The target was an MLP-like protein from the olive family, Oleaceae, and the sequence shown may be a single domain of it.

Target sequence: MGLKGKLTAQIELRAGGDVFHDLFRYTPHQIPNISPTTIQGCELHEGEWGTVGSVYTWKYTHDGKPQVAKEVIESIDEEKRSVTFKLIEGDLLESLKAFKVGFHVETHGDIDLVTWTLEYEKLNDDVDDPITLLGFCIKLAKDIESHHLKAV

The binder was a minibinder of 84 residues.

Starting design: EEKKPVPITLKAPPHPKIDEAYEAAKEALKGLVTEEEADEVGLKLLEEVVKVIRKEMNVRIVEAILTIPSPKGKLELVVDYEPV

Backbone model:
């Protein structure tokens, strides 16, 4: 029985200089302006932006449905430019017993290699692995790249 | 202008069902993959491989890693699984 799983997407973005990490870590409230078809809102519920233990509320669209998630920053790794968010409330808990989404970023000049990781436990075997959510993450990364390229 | 094919690779522990799914996906994708289409194609490939693993094999998925190409990159799917 394998209710737990891990899905990872690695994407090279022409948005180097730590654009991706800096956005998610310190100014995620700008993301709805950058990728409005994926994320419509990001609010700080508790704590401070970019700190372990802070709690964010996300309003987003997944599979054509508006959804909400409340997530806590579980861990940060400064050297890897890594942030992990742990789901504590939201629509995803209707199908998942547990969910974490995180990323890390390697910067090489004008290129950032972004690695998205989803770790999850499904409520039961009838639940699909969240591949469409991985697609959501890829779309978001591509919109961030596009936004950056227009500014430069 | 001509479409530029994106190289596609699958890395997984050898298994006839996985090999069969990969080859079927490659055949279905012939002549249709560009850099702009790579993420959609990669997600579809991942979906088909995961379906085979979940429905036809008695194994547990440990991790599936999809690498989306940028210029000069390739589309790569790495799947690790173990017996249930």

The site had two neighbouring parts: a target strand running from K4 to E12, and a target helix bearing I131, L134, G135, I138 and K142. In the starting design, the binder's second strand paired with that strand through backbone hydrogen bonds, while its second helix lay against the target helix. All structures and changes in binding described here were computed, not measured. Each trial was compared with the baseline, the best design up to that point.

## Trial 1: P7E/L32E

P7E/L32E ranked higher than the starting design and became the baseline. Neither position, in the binder's first strand and a loop respectively, touched the target steadily before or after. Elsewhere, binder L43 lost its packing on target L134. These contacts did not explain the gain.

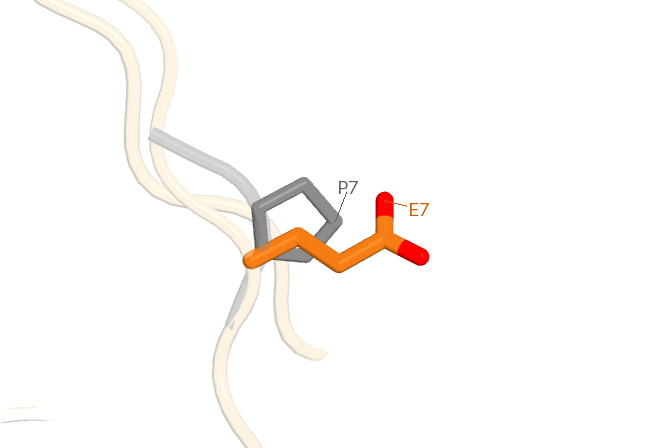
P7E, with no target residue near enough to draw; close-ups show the old side chain in gray, the new one in orange and target residues in blue. Dashes in these pictures mark polar contacts in a single prediction; the description keeps to bonds found in a majority of the models.

## Trial 2: S70Y

With S70Y, the design ranked far higher, and the replacement was kept. In the loop after the binder's second strand, serine had packed on and hydrogen-bonded to target E12. Tyrosine retained the packing, gave up that bond, and reached target R14, packing against it and forming a hydrogen bond. Binder L43 also regained target L134. The long ring with its polar tip probably covered surface that serine could not reach.

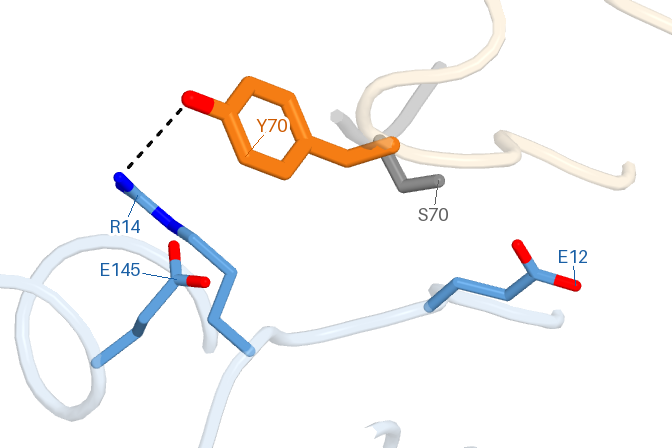
S70Y with target E12, R14 and E145.

## Trial 3: E47F/R54Y

E47F/R54Y ranked lower and was dropped. Both positions lay on the binder's second helix, and residue 47 packed on target I131 in either form. Binder R54 had made a salt bridge with target D129 and hydrogen bonds to the backbone of target G2 and K4. Tyrosine hydrogen-bonded to D129 but lost the charge pairing and the backbone bonds. That was a plausible cost, although the phenylalanine may also have contributed.

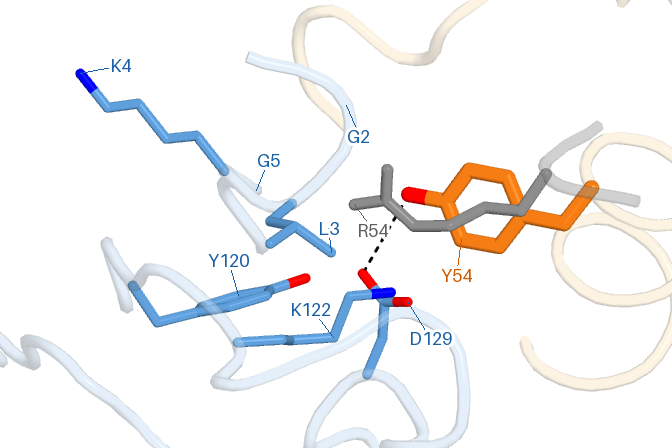
R54Y with target G2, K4, K122 and D129 among its neighbours.

## Trial 4: E35Y

On its own, E35Y lowered the ranking. The glutamate, on the binder's second helix, had packed against target K142 and formed a salt bridge with it, whereas tyrosine only grazed the lysine. Several other contacts rearranged too, but the simplest inference was that a negative charge suited this spot better than a neutral ring.

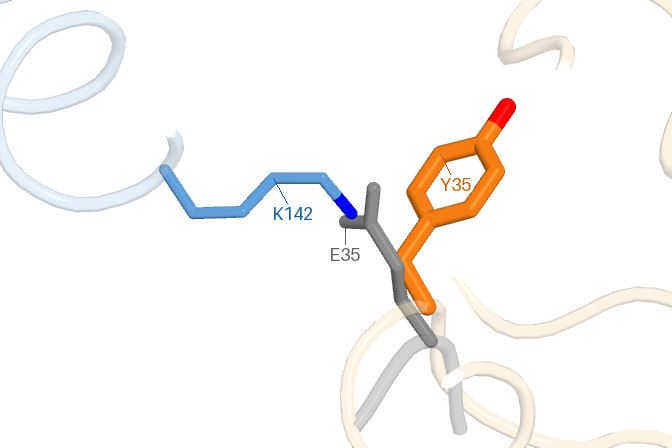
E35Y with target K142.

## Trial 5: A64N/L66F

The pair A64N/L66F ranked far lower. Both binder residues kept their backbone hydrogen bonds to the target strand. Asparagine added packing on target L7, and phenylalanine on target A9 and I138, while binder L43 lost L134. The larger side chains may have crowded the space between the target's strand and helix. Added contacts evidently did not guarantee a better fit.

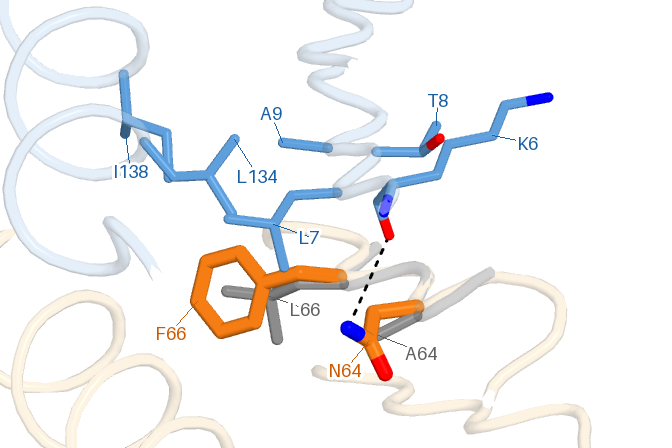
A64N/L66F with target L7, A9, I138 and nearby residues.

## Trial 6: L43S

L43S alone sent the design far down the ranking. From the binder's second helix, leucine had covered target I131, L134, G135 and I138, but serine only brushed the isoleucines. Because glycine has no side chain, G135 offered a shallow hollow among hydrophobic neighbours. A small polar residue probably left this patch poorly buried.

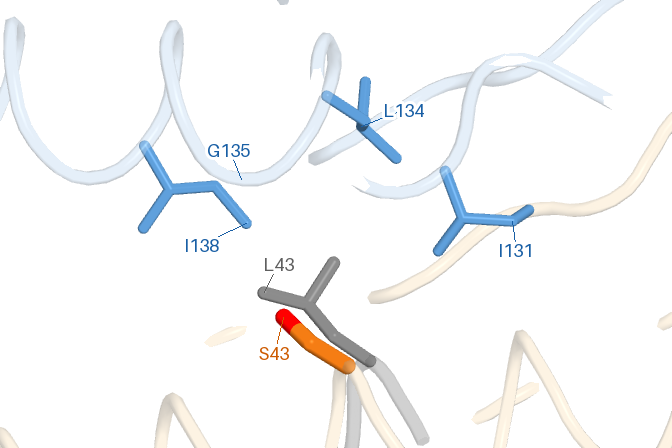
L43S with target I131, L134, G135 and I138.

## Trial 7: L43M/I65L

Although chemically conservative, L43M/I65L ranked far lower. Methionine touched the same helix residues as leucine had, and the new leucine on the binder's strand still packed on target T8 and Q10. Elsewhere, binder E63 lost its salt bridge with target K6, and R54 lost some contacts. Methionine's flexibility or leucine's weaker preference for strands could have mattered, but the local contacts did not account for the drop.

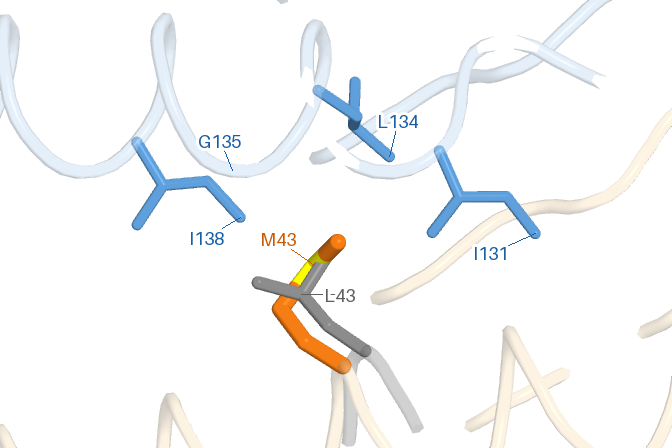
L43M with target I131, L134, G135 and I138.

## Trial 8: L46K/I68M

L46K/I68M ranked far below the baseline, and its placement on the target could not be predicted reliably. Binder L46 had packed on target I131, while I68 had paired with the target strand and packed on I138. A charge beside hydrophobic surface was a plausible problem, but no new contacts could be trusted to test that idea.

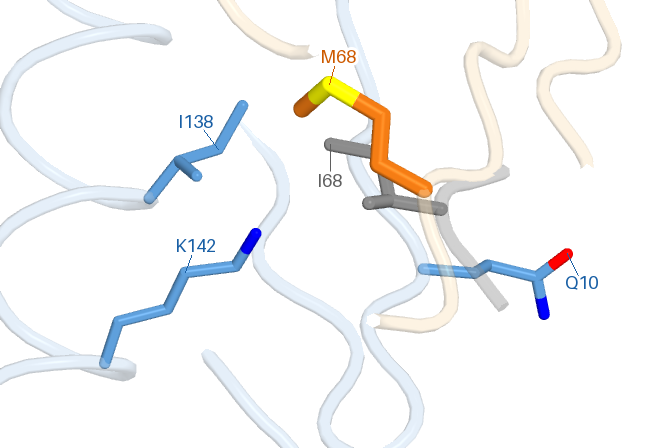
I68M, overlaid on the baseline's pose, with target Q10, I138 and K142.

## Trial 9: L43H/A64L

A far lower rank followed L43H/A64L. Histidine hydrogen-bonded to the backbone of target G135 and still packed on I138, but lost I131 and L134. Leucine at binder position 64 pressed on target L7 and lost the backbone bond to K6. Poorer hydrophobic coverage and disturbed strand pairing were both possible causes.

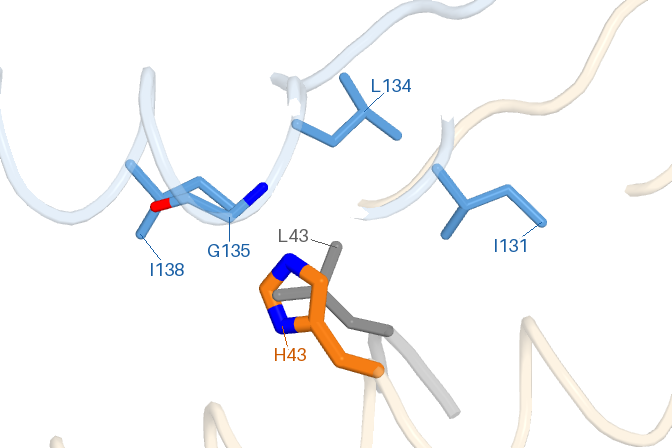
L43H with target I131, L134, G135 and I138.

## Trial 10: D39E/I68V

D39E/I68V ranked about level with the baseline and was not kept. On the binder's helix, glutamate preserved aspartate's salt bridge with target K142 and added packing on K142 and I138. Valine, shorter than isoleucine, lost I138 and the backbone bond to target E12. Either both replacements were mild or their effects cancelled.

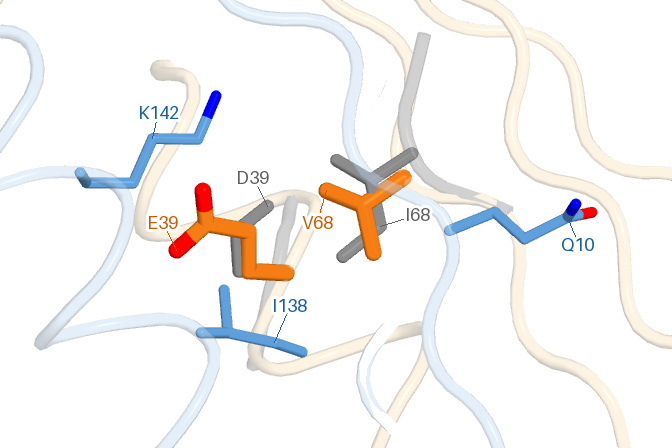
D39E/I68V with target Q10, I138 and K142.

## Trial 11: E47A/P69N

E47A/P69N ranked higher and was carried forward. Alanine still packed on target I131, without placing a charge beside it. At the end of the binder's second strand, proline had scarcely reached target E12, whereas asparagine packed on it and formed a hydrogen bond. Binder R54 and V84 gained packing on target K122 and M1 respectively, while Y70 lost its packing on R14. Both replacements made chemical sense, and neither could be credited alone.

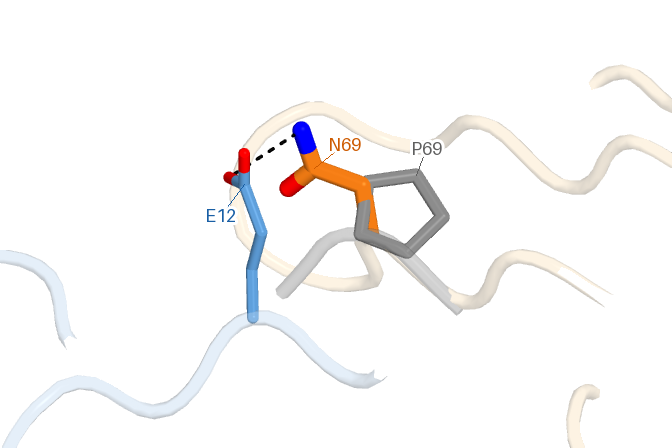
P69N with target E12.

## Trial 12: E35Q/A64E

Against this new baseline, E35Q/A64E ranked far lower. Glutamine exchanged the salt bridge with target K142 for a hydrogen bond, and binder D39 lost its own bridge to that lysine. Glutamate at position 64 kept the strand pairing but met hydrophobic target L7. Every larger residue tried there had touched L7 in a design that ranked far lower, suggesting limited room, although each came with a second replacement.

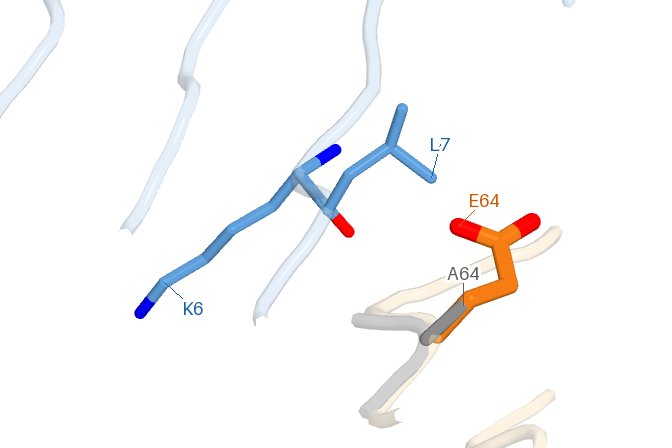
A64E with target K6 and L7.

## Trial 13: L46F/I68A

The design carrying L46F/I68A also ranked far lower. Phenylalanine extended the binder's packing from target I131 to L7 and L134, while binder L43 lost L134. Alanine kept the backbone bonds to target Q10 and E12 but no longer reached I138. The ring may have crowded its neighbours while the alanine left a gap. Valine had lost I138 in trial 10 without a net penalty, so that loss alone was an unconvincing explanation.

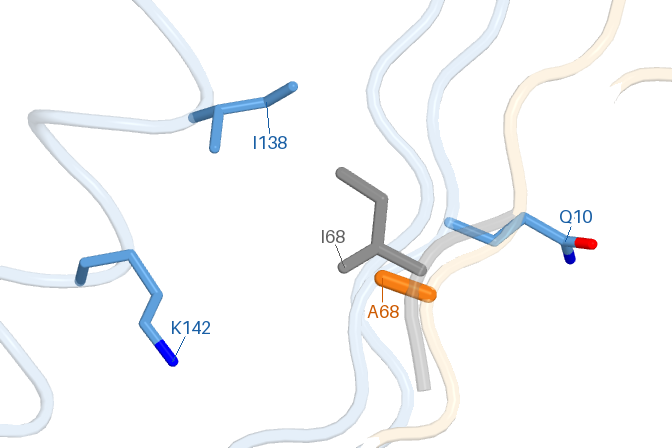
I68A with target Q10, I138 and K142.

## Trial 14: E2K/I65T

E2K/I65T left the ranking essentially unchanged and was not adopted. Binder position 2 had no lasting target contact with either charge. Threonine kept isoleucine's packing on target T8 but lost Q10, and binder T67 lost its hydrogen bond to Q10. Like isoleucine, threonine branches at the beta carbon and favors strands, which may explain the tolerance.

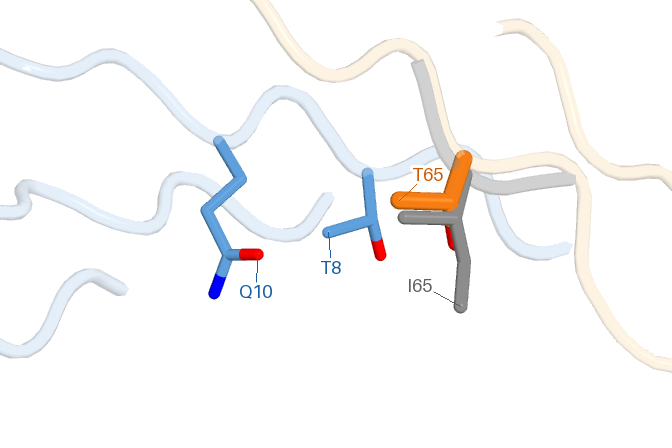
I65T with target T8 and Q10.

## Trial 15: D39K/E63T

D39K/E63T came out lower in the ranking. Lysine packed on target I138 but replaced the salt bridge to K142 with a like charge. On the binder's strand, threonine hydrogen-bonded to the backbone of target K6, yet lost glutamate's salt bridge with K6 and its contacts with T8. Each replacement removed an acidic partner from a target lysine, the likely cost.

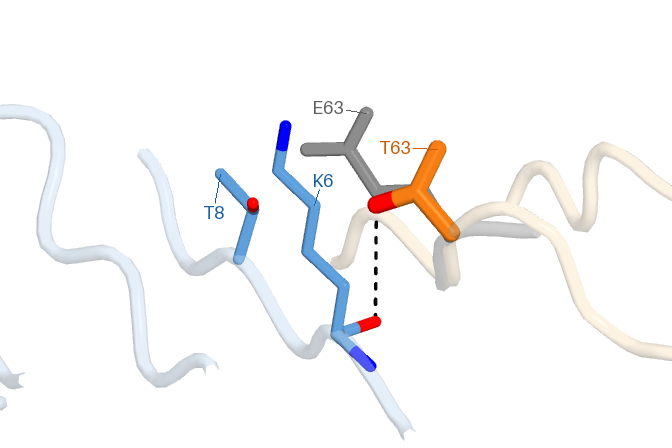
E63T with target K6 and T8.

## Trial 16: V62Q/I65Y

The baseline ranked above V62Q/I65Y. Binder position 62 only skimmed target K6 in either form. Tyrosine packed on target T8 but not Q10, and binder T67 lost its hold on Q10 altogether. Since threonine at position 65 had also given up Q10 with little effect, the ring's bulk or the new glutamine may have made the difference.

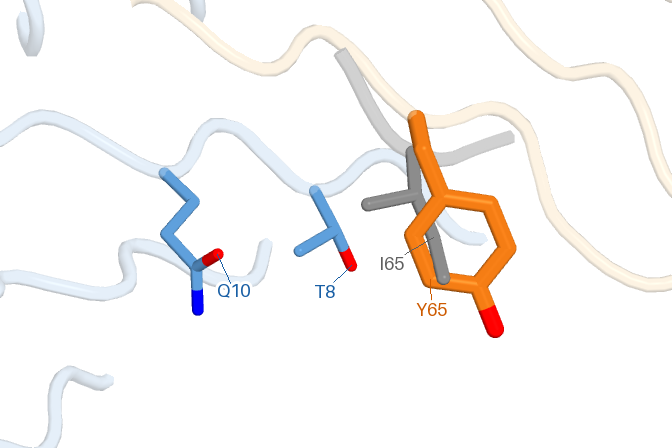
I65Y with target T8 and Q10.

## Trial 17: I65A/L66Q

I65A/L66Q ranked far lower. Alanine retained only the packing on target T8, while glutamine kept the backbone bonds to T8 and Q10. The binder shifted on the target, and its E35 lost contact with target K142. Trading large hydrophobic side chains for a small one and a polar one may have loosened the strand's support.

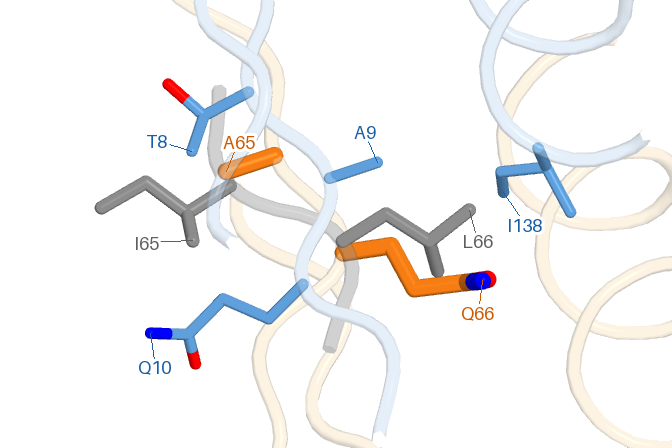
I65A/L66Q with target T8, A9, Q10 and I138.

## The final design

The best design came from trial 11 and carried P7E/L32E/E47A/P69N/S70Y. It ranked far higher than the start, and its interface was predicted with confidence.

Final design: EEKKPVEITLKAPPHPKIDEAYEAAKEALKGEVTEEEADEVGLKLLAEVVKVIRKEMNVRIVEAILTINYPKGKLELVVDYEPV

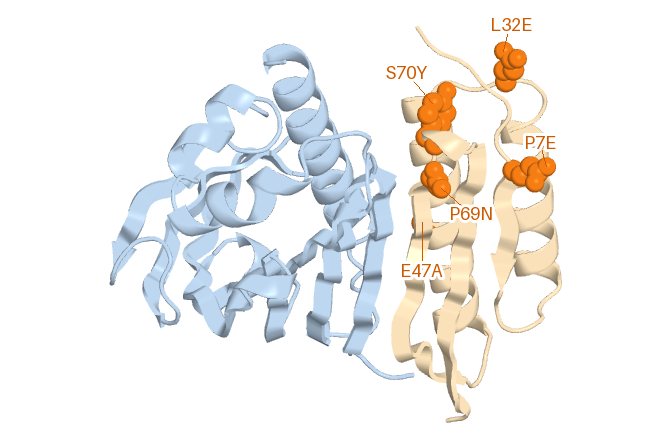
The whole final complex, with the target pale blue, the binder pale orange and side chains that differ from the start as orange spheres.

## What the predictions favored

The predictions favored a binder strand paired with target K6 to E12, beside a helix covering the hydrophobic patch from target I131 to I138. Leucine at binder position 43 had the most direct support. Paired replacements pointed more tentatively to leucine at 46 and 66, alanine at 64, and a beta-branched residue at 65 and 68.

Around this core, they favored complementary charges: acidic binder residues at 35 and 39 for target K142, glutamate at 63 for target K6, and arginine at 54 for target D129. Tyrosine at binder position 70 gave the largest step up, though it held no steady target contact in the final model. Asparagine at 69, facing target E12, and alanine at 47 were favored as a pair.

The changes to avoid, by these predictions, were extra bulk at binder positions 46, 64 and 66, polar residues against the hydrophobic patch, and the loss of acidic partners for the target's lysines.